# Fitting a minibinder to Deinococcus ThiS

A proline sits where one of the target's strands gives way to a loop, its rigid ring offering a small nonpolar surface just beyond an arginine and a tyrosine. The target is the thiamine biosynthesis protein ThiS from Deinococcus, and its partner here is a 91-residue minibinder.

Target sequence: MNNQTSVPPQVKPHAINVQVRYPAAVEPYHDHLTPSTTVGELKTLVLQAFGLTDGAVEQTGTVTYDLIYNRTKLTDPNETLGRLVGDHPEVKMALAQVITQG

Starting binder: SLNAPYTAAEVLDFVKKVAKGKNYEVIIMAYDGDDLSNPASALAKSIEDLERFLEEYGDSARYSALVMIEDDDDDDDDDYDYVTIADLEDN

Predicted structure:
Amino acid sequence: MNNQTSVPPQVKPHAINVQVRYPAAVEPYHDHLTPSTTVGELKTLVLQAFGLTDGAVEQTGTVTYDLIYNRTKLTDPNETLGRLVGDHPEVKMALAQVITQG
Amino acid sequence: SLNAPYTAAEVLDFVKKVAKGKNYEVIIMAYDGDDLSNPASALAKSIEDLERFLEEYGDSARYSALVMIEDDDDDDDDDYDYVTIADLEDN
Repeated sequence: MNNQTSVPPQVKPHAINVQVRYPAAVEPYHDHLTPSTTVGELKTLVLQAFGLTDGAVEQTGTVTYDLIYNRTKLTDPNETLGRLVGDHPEVKMALAQVITQG
Repeated sequence: SLNAPYTAAEVLDFVKKVAKGKNYEVIIMAYDGDDLSNPASALAKSIEDLERFLEEYGDSARYSALVMIEDDDDDDDDDYDYVTIADLEDN
């Protein structure tokens, strides 16, 4: 009677192979993350790995970073990797710097 | 670790080589020599856009670039390749 047909009950290690490239990074970020990982959590991990600080106020403006998936900026920090990639075992993204004056 | 050792000519040659005949965009960053603390950045959608950025910051700047390339073998899945110069320098 209910919504049990879309996902089997078997819980395999459902890790998504994540790669995030940043223009100035010699090595990409890579890890295996669960589908429940959010875009916001991923961005935090990526920034930490690259030694970058989101929201820093500089003389030229506020420096932020966006994750880019399929050439589109991800704007919802609560979106999950599982919803973005579905059944695919891997995801590739880029990290882009944005400077906002204001 | 972060670096931006590339000249304008090196970045332009890299992008022309990897993006030839493909749909692409480039994330391009310019630094004032060795100072990585406050880059300029832009999204270039063509070689002309890239050349304009490189001319703006000039030969004294150093650059890094990432090319986002659409895979034209399988358009059903939006499967993009992301390529940096460091990826190619292993040869």

All structures and binding outcomes here come from computation, and none has been measured.

That proline is target P23. In the starting model, the binder's I27, M29, S64 and L66 gather around it, while the binder's N-terminal loop runs along target A24 to V26. Target R21, R71 and Q97 offer polar contacts around this patch.

Each mutant makes three swaps in the parent, the best binder so far, so a result belongs to the whole trio. The parent changes only where noted.

## The edge near target Q97

Does P39->L/S41->A/D87->E sacrifice binding strength?

Prediction: No, strength improves greatly. Binder P39 rests on target Q97, whereas leucine only brushes target T60 and I99. Binder A41 packs on Q97, replacing serine's hydrogen bond to its backbone. The longer E87 keeps the salt bridge to target R21 and also lies against that arginine.

Binder Y82 loses a hydrogen bond to the backbone of target N70, but binder N38 now hydrogen-bonds to target E58 and Q97 and reaches T60 through a backbone bond. That network may explain part of the gain. This mutant becomes the parent.

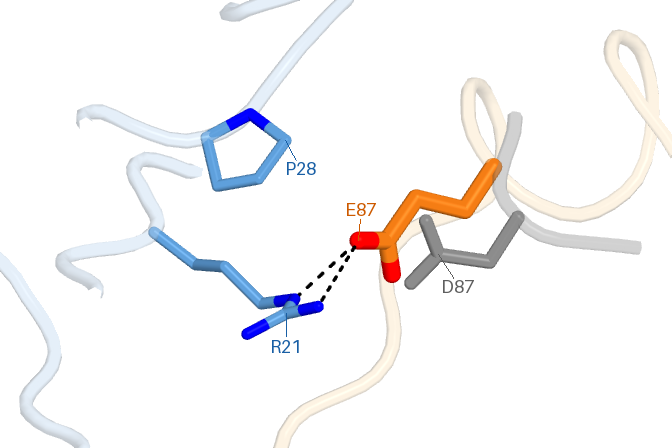
D87->E beside target R21 and P28, with the old side chain gray, the new one orange and target residues blue. In every panel, a dashed line is a polar contact in that particular model; some don't hold up in repeat predictions, and the text doesn't count them.

Does N38->P/A40->G/A41->S affect how the binder binds?

Prediction: It seems to, and binding weakens. Proline at binder position 38 keeps the backbone bond to target T60 and leans on E58, but it lacks the amide that hydrogen-bonds to E58 and Q97. Binder G40 stays peripheral. S41 regains its bond to the target Q97 backbone, apparently without making up the loss.

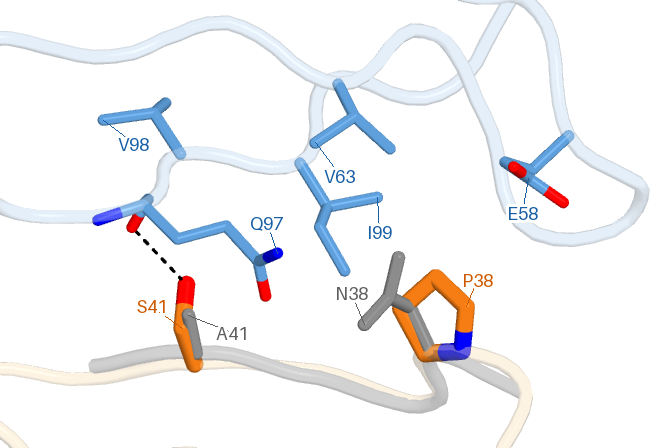
N38->P and A41->S near target E58, V63 and Q97 to I99.

## Contacts across the binder's strands and loops

Is E25->K/L39->I/Y82->E a stronger or weaker binder than the parent?

Prediction: Much weaker, with no reliable docked model. In the parent, binder E25 forms a salt bridge with target R71, which lysine would probably repel. Binder Y82 covers target R21, K92, M93 and A94, a broad surface that glutamate would struggle to fill. Binder L39 has little contact to lose.

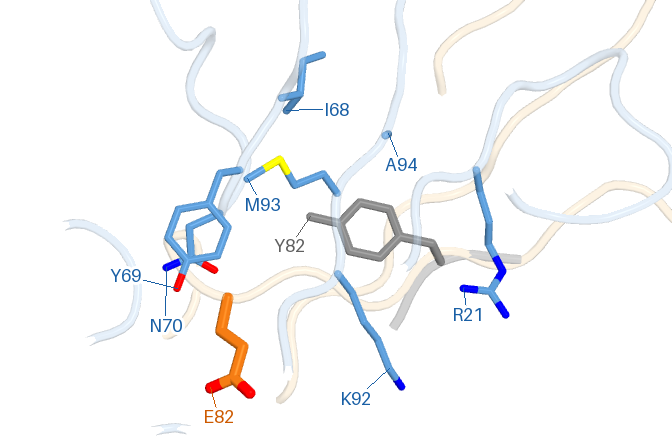
Y82->E laid onto the parent's pose, near target R21, N70 and K92 to A94.

What does L2->D/N38->D/L66->G do to binding?

Prediction: Binding becomes weaker. Binder D2 gives up leucine's packing on target Y22 and A25, and the binder's N-terminal loop loses two backbone bonds. D38 still bonds to target T60 and Q97 but puts a negative charge beside E58. Binder L66 spans target R21, Y22, P23 and A94, while glycine hardly reaches P23. A few new contacts elsewhere do not appear to compensate.

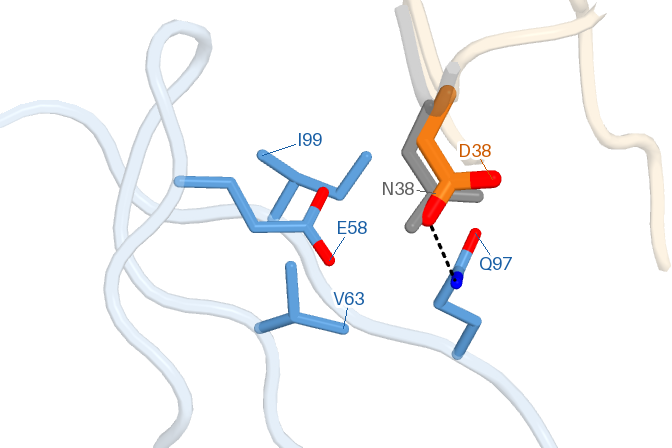
N38->D among target E58, V63, Q97 and I99.

Does L2->Q/N38->E/A86->R cost binding strength?

Prediction: Yes, a great deal. Binder Q2 only grazes target A24, and the same two backbone bonds disappear. Binder E38 keeps the bond to target Q97 but loses those to E58 and T60, suggesting that a longer, acidic side chain suits this spot poorly. Binder R86 adds packing on target V26, while S64 slips off target A24.

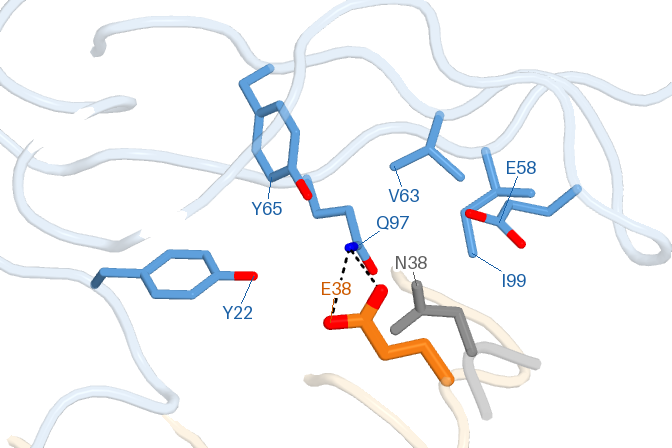
N38->E with target Y22, E58, Y65 and Q97.

Does S1->P/M29->K/M68->L make a difference to binding?

Prediction: It seems to, as binding weakens sharply. Binder P1 loses serine's backbone bond to target V26. Binder K29 hydrogen-bonds to target Q97 but leaves P23, and it may be costly to hold a charge near that nonpolar patch. Binder position 68 makes little contact either way. Binder N38 also loses target Q97, and L66 loses target Y22.

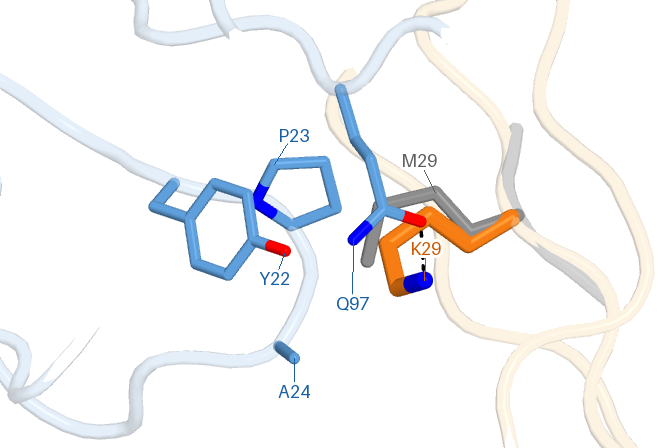
M29->K facing target Y22, P23, A24 and Q97.

## The patch around target P23

Does S1->W/L66->Y/E70->K bind more strongly or more weakly than the parent?

Prediction: Far more weakly, and its placement is uncertain. Tyrosine may be too bulky for the space binder L66 fills between target P23 and A94. Binder K70 reverses a charge that pairs with target R71, another plausible cause. What tryptophan does to binder S1's backbone bond with target V26 is unclear.

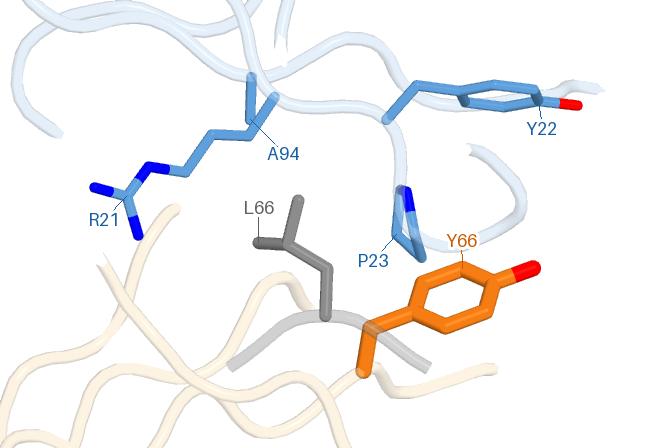
L66->Y against target R21, Y22, P23 and A94.

What follows for binding from E25->N/L66->F/D90->N?

Prediction: Binding becomes much weaker, and no convincing complex forms. Phenylalanine keeps binder position 66 nonpolar, but its flat ring may fit the P23 patch less well than leucine. Neutral N25 cannot preserve the binder's salt bridge from that position to target R71. Binder D90 has no lasting contact in the parent.

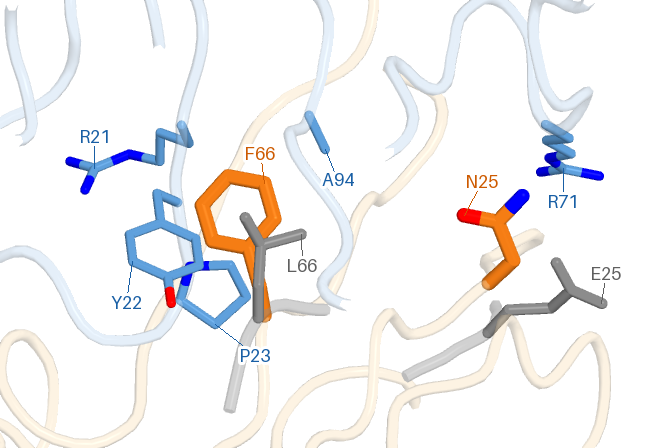
L66->F and E25->N near target R21, P23, R71 and A94.

Does I27->V/L66->K/M68->F give up binding strength?

Prediction: Yes, heavily, leaving no trustworthy pose. Binder K66 would bring a positive charge into a greasy contact beside target R21. Valine shortens binder I27, which packs on target P23 and A96. Binder F68 adds bulk where methionine only skims target I68 and A94.

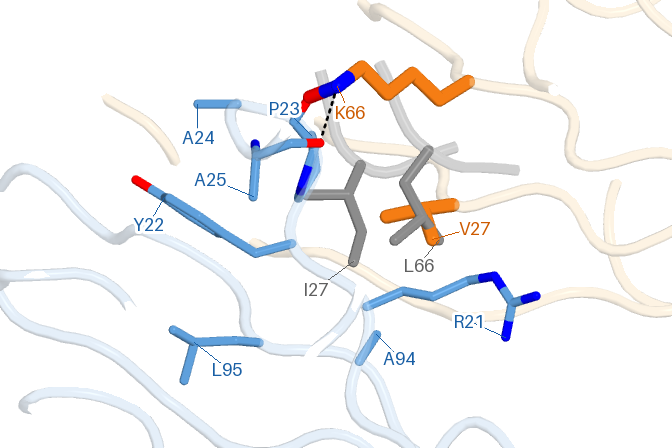
L66->K and I27->V with target R21 to A25, A94 and L95.

Does Y24->F/A65->V/L66->V alter binding?

Prediction: It appears to weaken it greatly, and the docking is unresolved. Binder Y24 and A65 make only glancing contact, with target R71 and P23 respectively, though changing them could disturb the binder's fold. Binder V66 may be too short to span target P23 and A94. With smaller, larger and charged replacements all in weaker mutants, leucine's particular shape seems to matter.

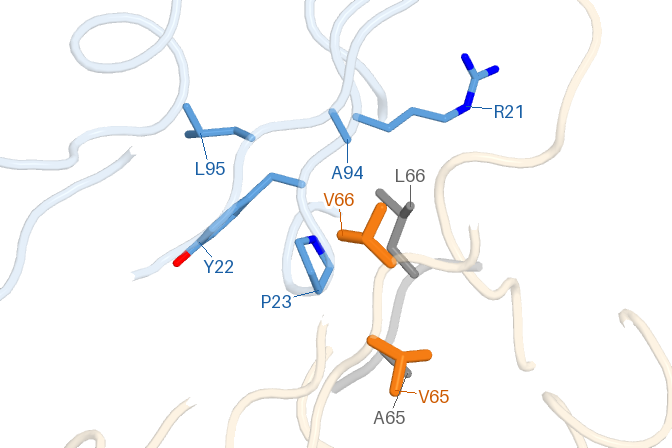
L66->V and A65->V laid onto the parent's pose, by target R21 to P23 and A94.

Is L2->N/M29->A/S64->A stronger or weaker than the parent?

Prediction: Neither, it is about on par. Binder N2 drops leucine's packing on target Y22 and A25, and S1 loses its backbone bond to target V26. Binder A29 gives up methionine's packing on target Y22, P23 and Q97, while A64 packs on P23 and A24 as serine does. The lost contacts look dispensable, so the earlier setbacks involving binder positions 1 and 2 may owe more to the accompanying swaps. The parent stays.

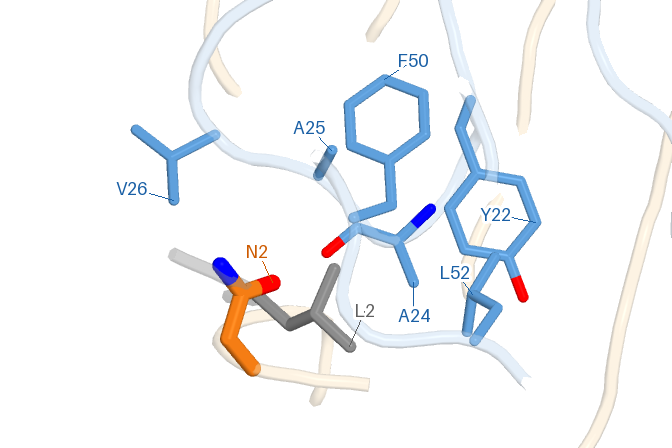
L2->N near target Y22 and A24 to V26.

## The flanks by target N70, R71 and V26

How does binding respond to Y80->F/Y82->N/A86->E?

Prediction: It becomes far weaker, with no dependable binding mode. Binder F80 keeps the ring that lies on target N70 and R71, but N82 removes the one covering target R21 and K92 to A94. Losing that broad contact seems the likeliest cause. Binder E86 also puts a charge near nonpolar target A25 and V26.

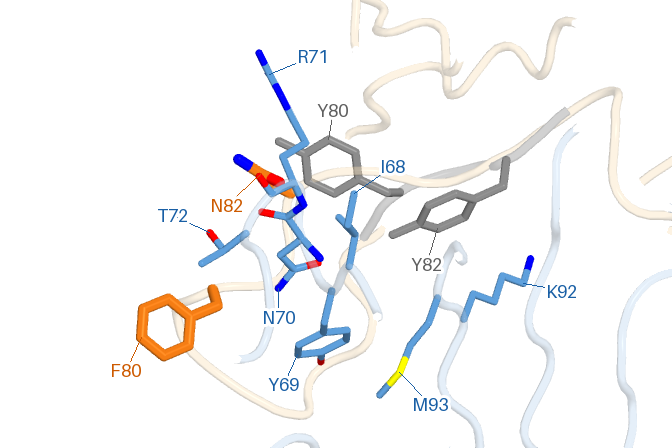
Y80->F and Y82->N laid onto the parent's pose, near target N70, R71, K92 and M93.

Is binding strength sacrificed by L39->M/E70->K/A86->Y?

Prediction: Yes, severely, and the binder finds no clear position. Lysine again replaces binder E70, turning a salt bridge with target R71 into likely repulsion. Tyrosine could crowd target A25 and V26, which binder A86 only brushes. Binder M39 changes a marginal contact with target T60 and I99.

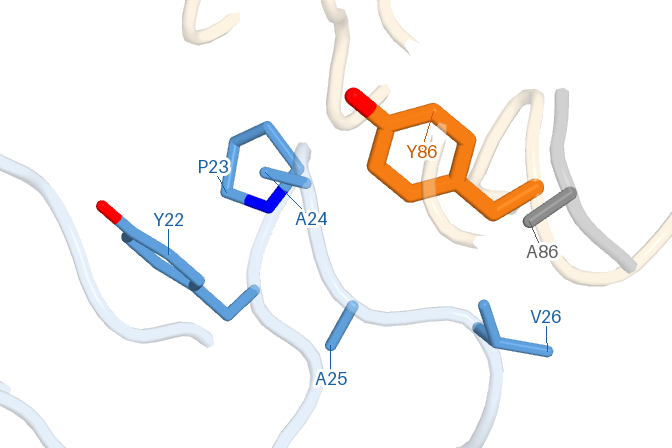
A86->Y laid onto the parent's pose, beside target Y22 to V26.

Does I27->G/D78->G/Y80->E have any effect on binding?

Prediction: It seems to weaken it drastically, with no credible pose. Binder G27 removes the side chain packed on target P23 and A96 and may loosen its own strand. Binder E80 could in principle pair with target R71, but it lacks tyrosine's flat surface against N70 and R71. Binder D78 has only a faint contact with target N70 to lose.

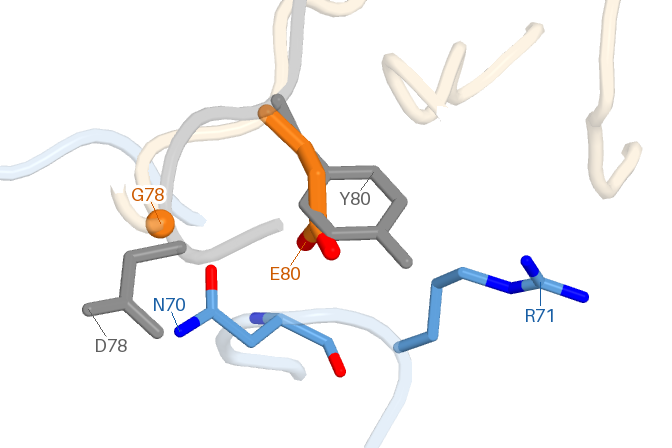
Y80->E and D78->G laid onto the parent's pose, next to target N70 and R71.

Is A40->L/A65->M/D78->M a stronger or weaker binder than the parent?

Prediction: Much weaker. The new nonpolar side chains find little to hold: binder L40 grazes target I99, M65 grazes P23, and M78 grazes Y69 and N70. Meanwhile binder N38 loses its bonds to target E58 and T60, and N3 leaves target V26. The added bulk may shift the binder, though these light contacts do not show how.

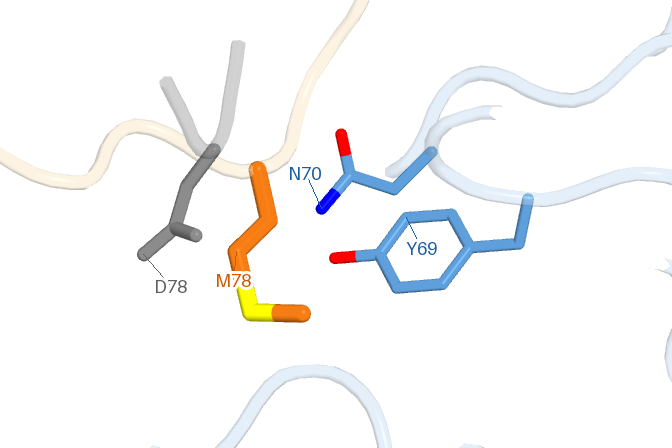
D78->M beside target Y69 and N70.

## The strands facing target Q97 and the loop by target A24

What consequence does A41->I/M68->L/D78->T have for binding?

Prediction: Binding becomes much weaker, and the complex is poorly defined. Binder A41 already sits against target Q97, so a branched isoleucine may not fit. Binder M68 and D78 only skim the target, near I68 and N70, and their contacts explain little.

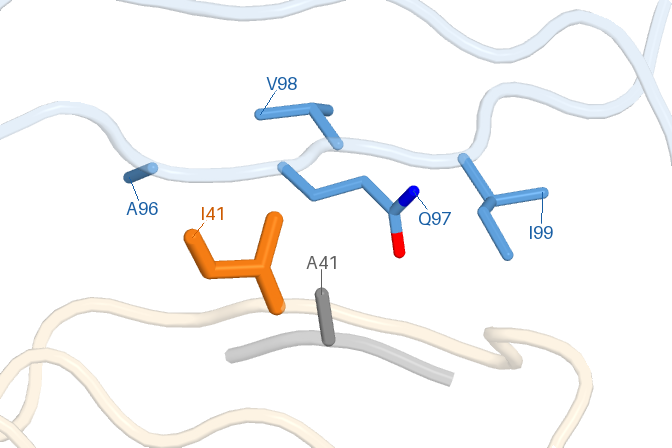
A41->I against target A96 to I99.

Does P5->Y/M29->S/K45->D sacrifice binding strength?

Prediction: No, strength improves. Binder P5 has no stable contact, whereas tyrosine packs on target A24. Binder A4 gains a backbone bond to A24, while S1 and N3 let go of target V26. Binder S29 trades methionine's packing for a hydrogen bond to target Q97. Lysine makes such a bond too, in a much weaker mutant, so being small and uncharged may count here. Binder position 45 stays off the interface. This mutant becomes the parent.

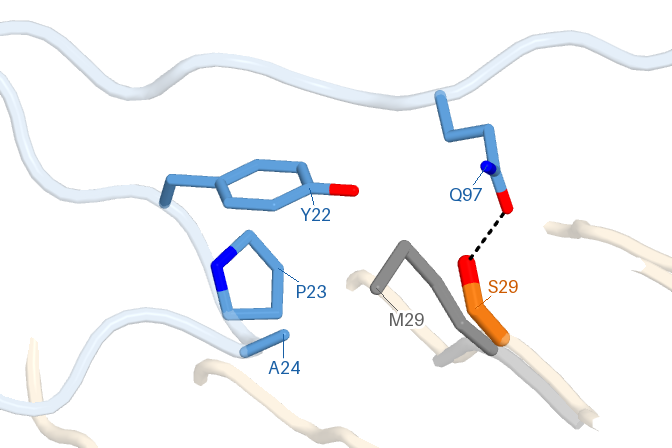
M29->S near target Y22, P23, A24 and Q97.

## What ThiS wants from a binder

The best design is that last mutant, carrying P39->L/S41->A/D87->E and P5->Y/M29->S/K45->D. It is predicted to bind far better than the start, with a confidently modelled interface.

Final binder: SLNAYYTAAEVLDFVKKVAKGKNYEVIISAYDGDDLSNLAAALADSIEDLERFLEEYGDSARYSALVMIEDDDDDDDDDYDYVTIAELEDN

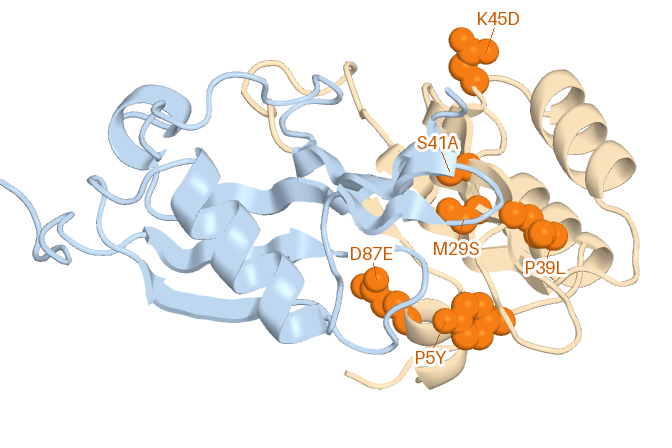
The final complex, with the target pale blue, the binder pale orange and side chains that differ from the start as orange spheres.

No swap is tested alone, so these preferences are inferences. The predictions favor a fitted nonpolar center, with binder L66 and I27 on target P23 and the strand bearing A94 and A96. Beside it they favor aromatic rings: binder Y82 over target R21 and K92 to A94, and Y80 against target N70 and R71.

Around the rim, they favor acids at binder positions 25, 70 and 87, near target R71 and R21, and a neutral amide at 38 linking target E58 and Q97. Small residues at binder positions 29 and 41 suit target Q97. The binder's N-terminal loop tolerates different backbone pairings with target A24 to V26, and Y5 adds packing on A24.

The predictions argue against resizing binder L66, stripping the rings from 80 or 82, placing lysine opposite target R71 or an acid beside target E58, and adding bulk at binder positions 40, 41, 65 or 86.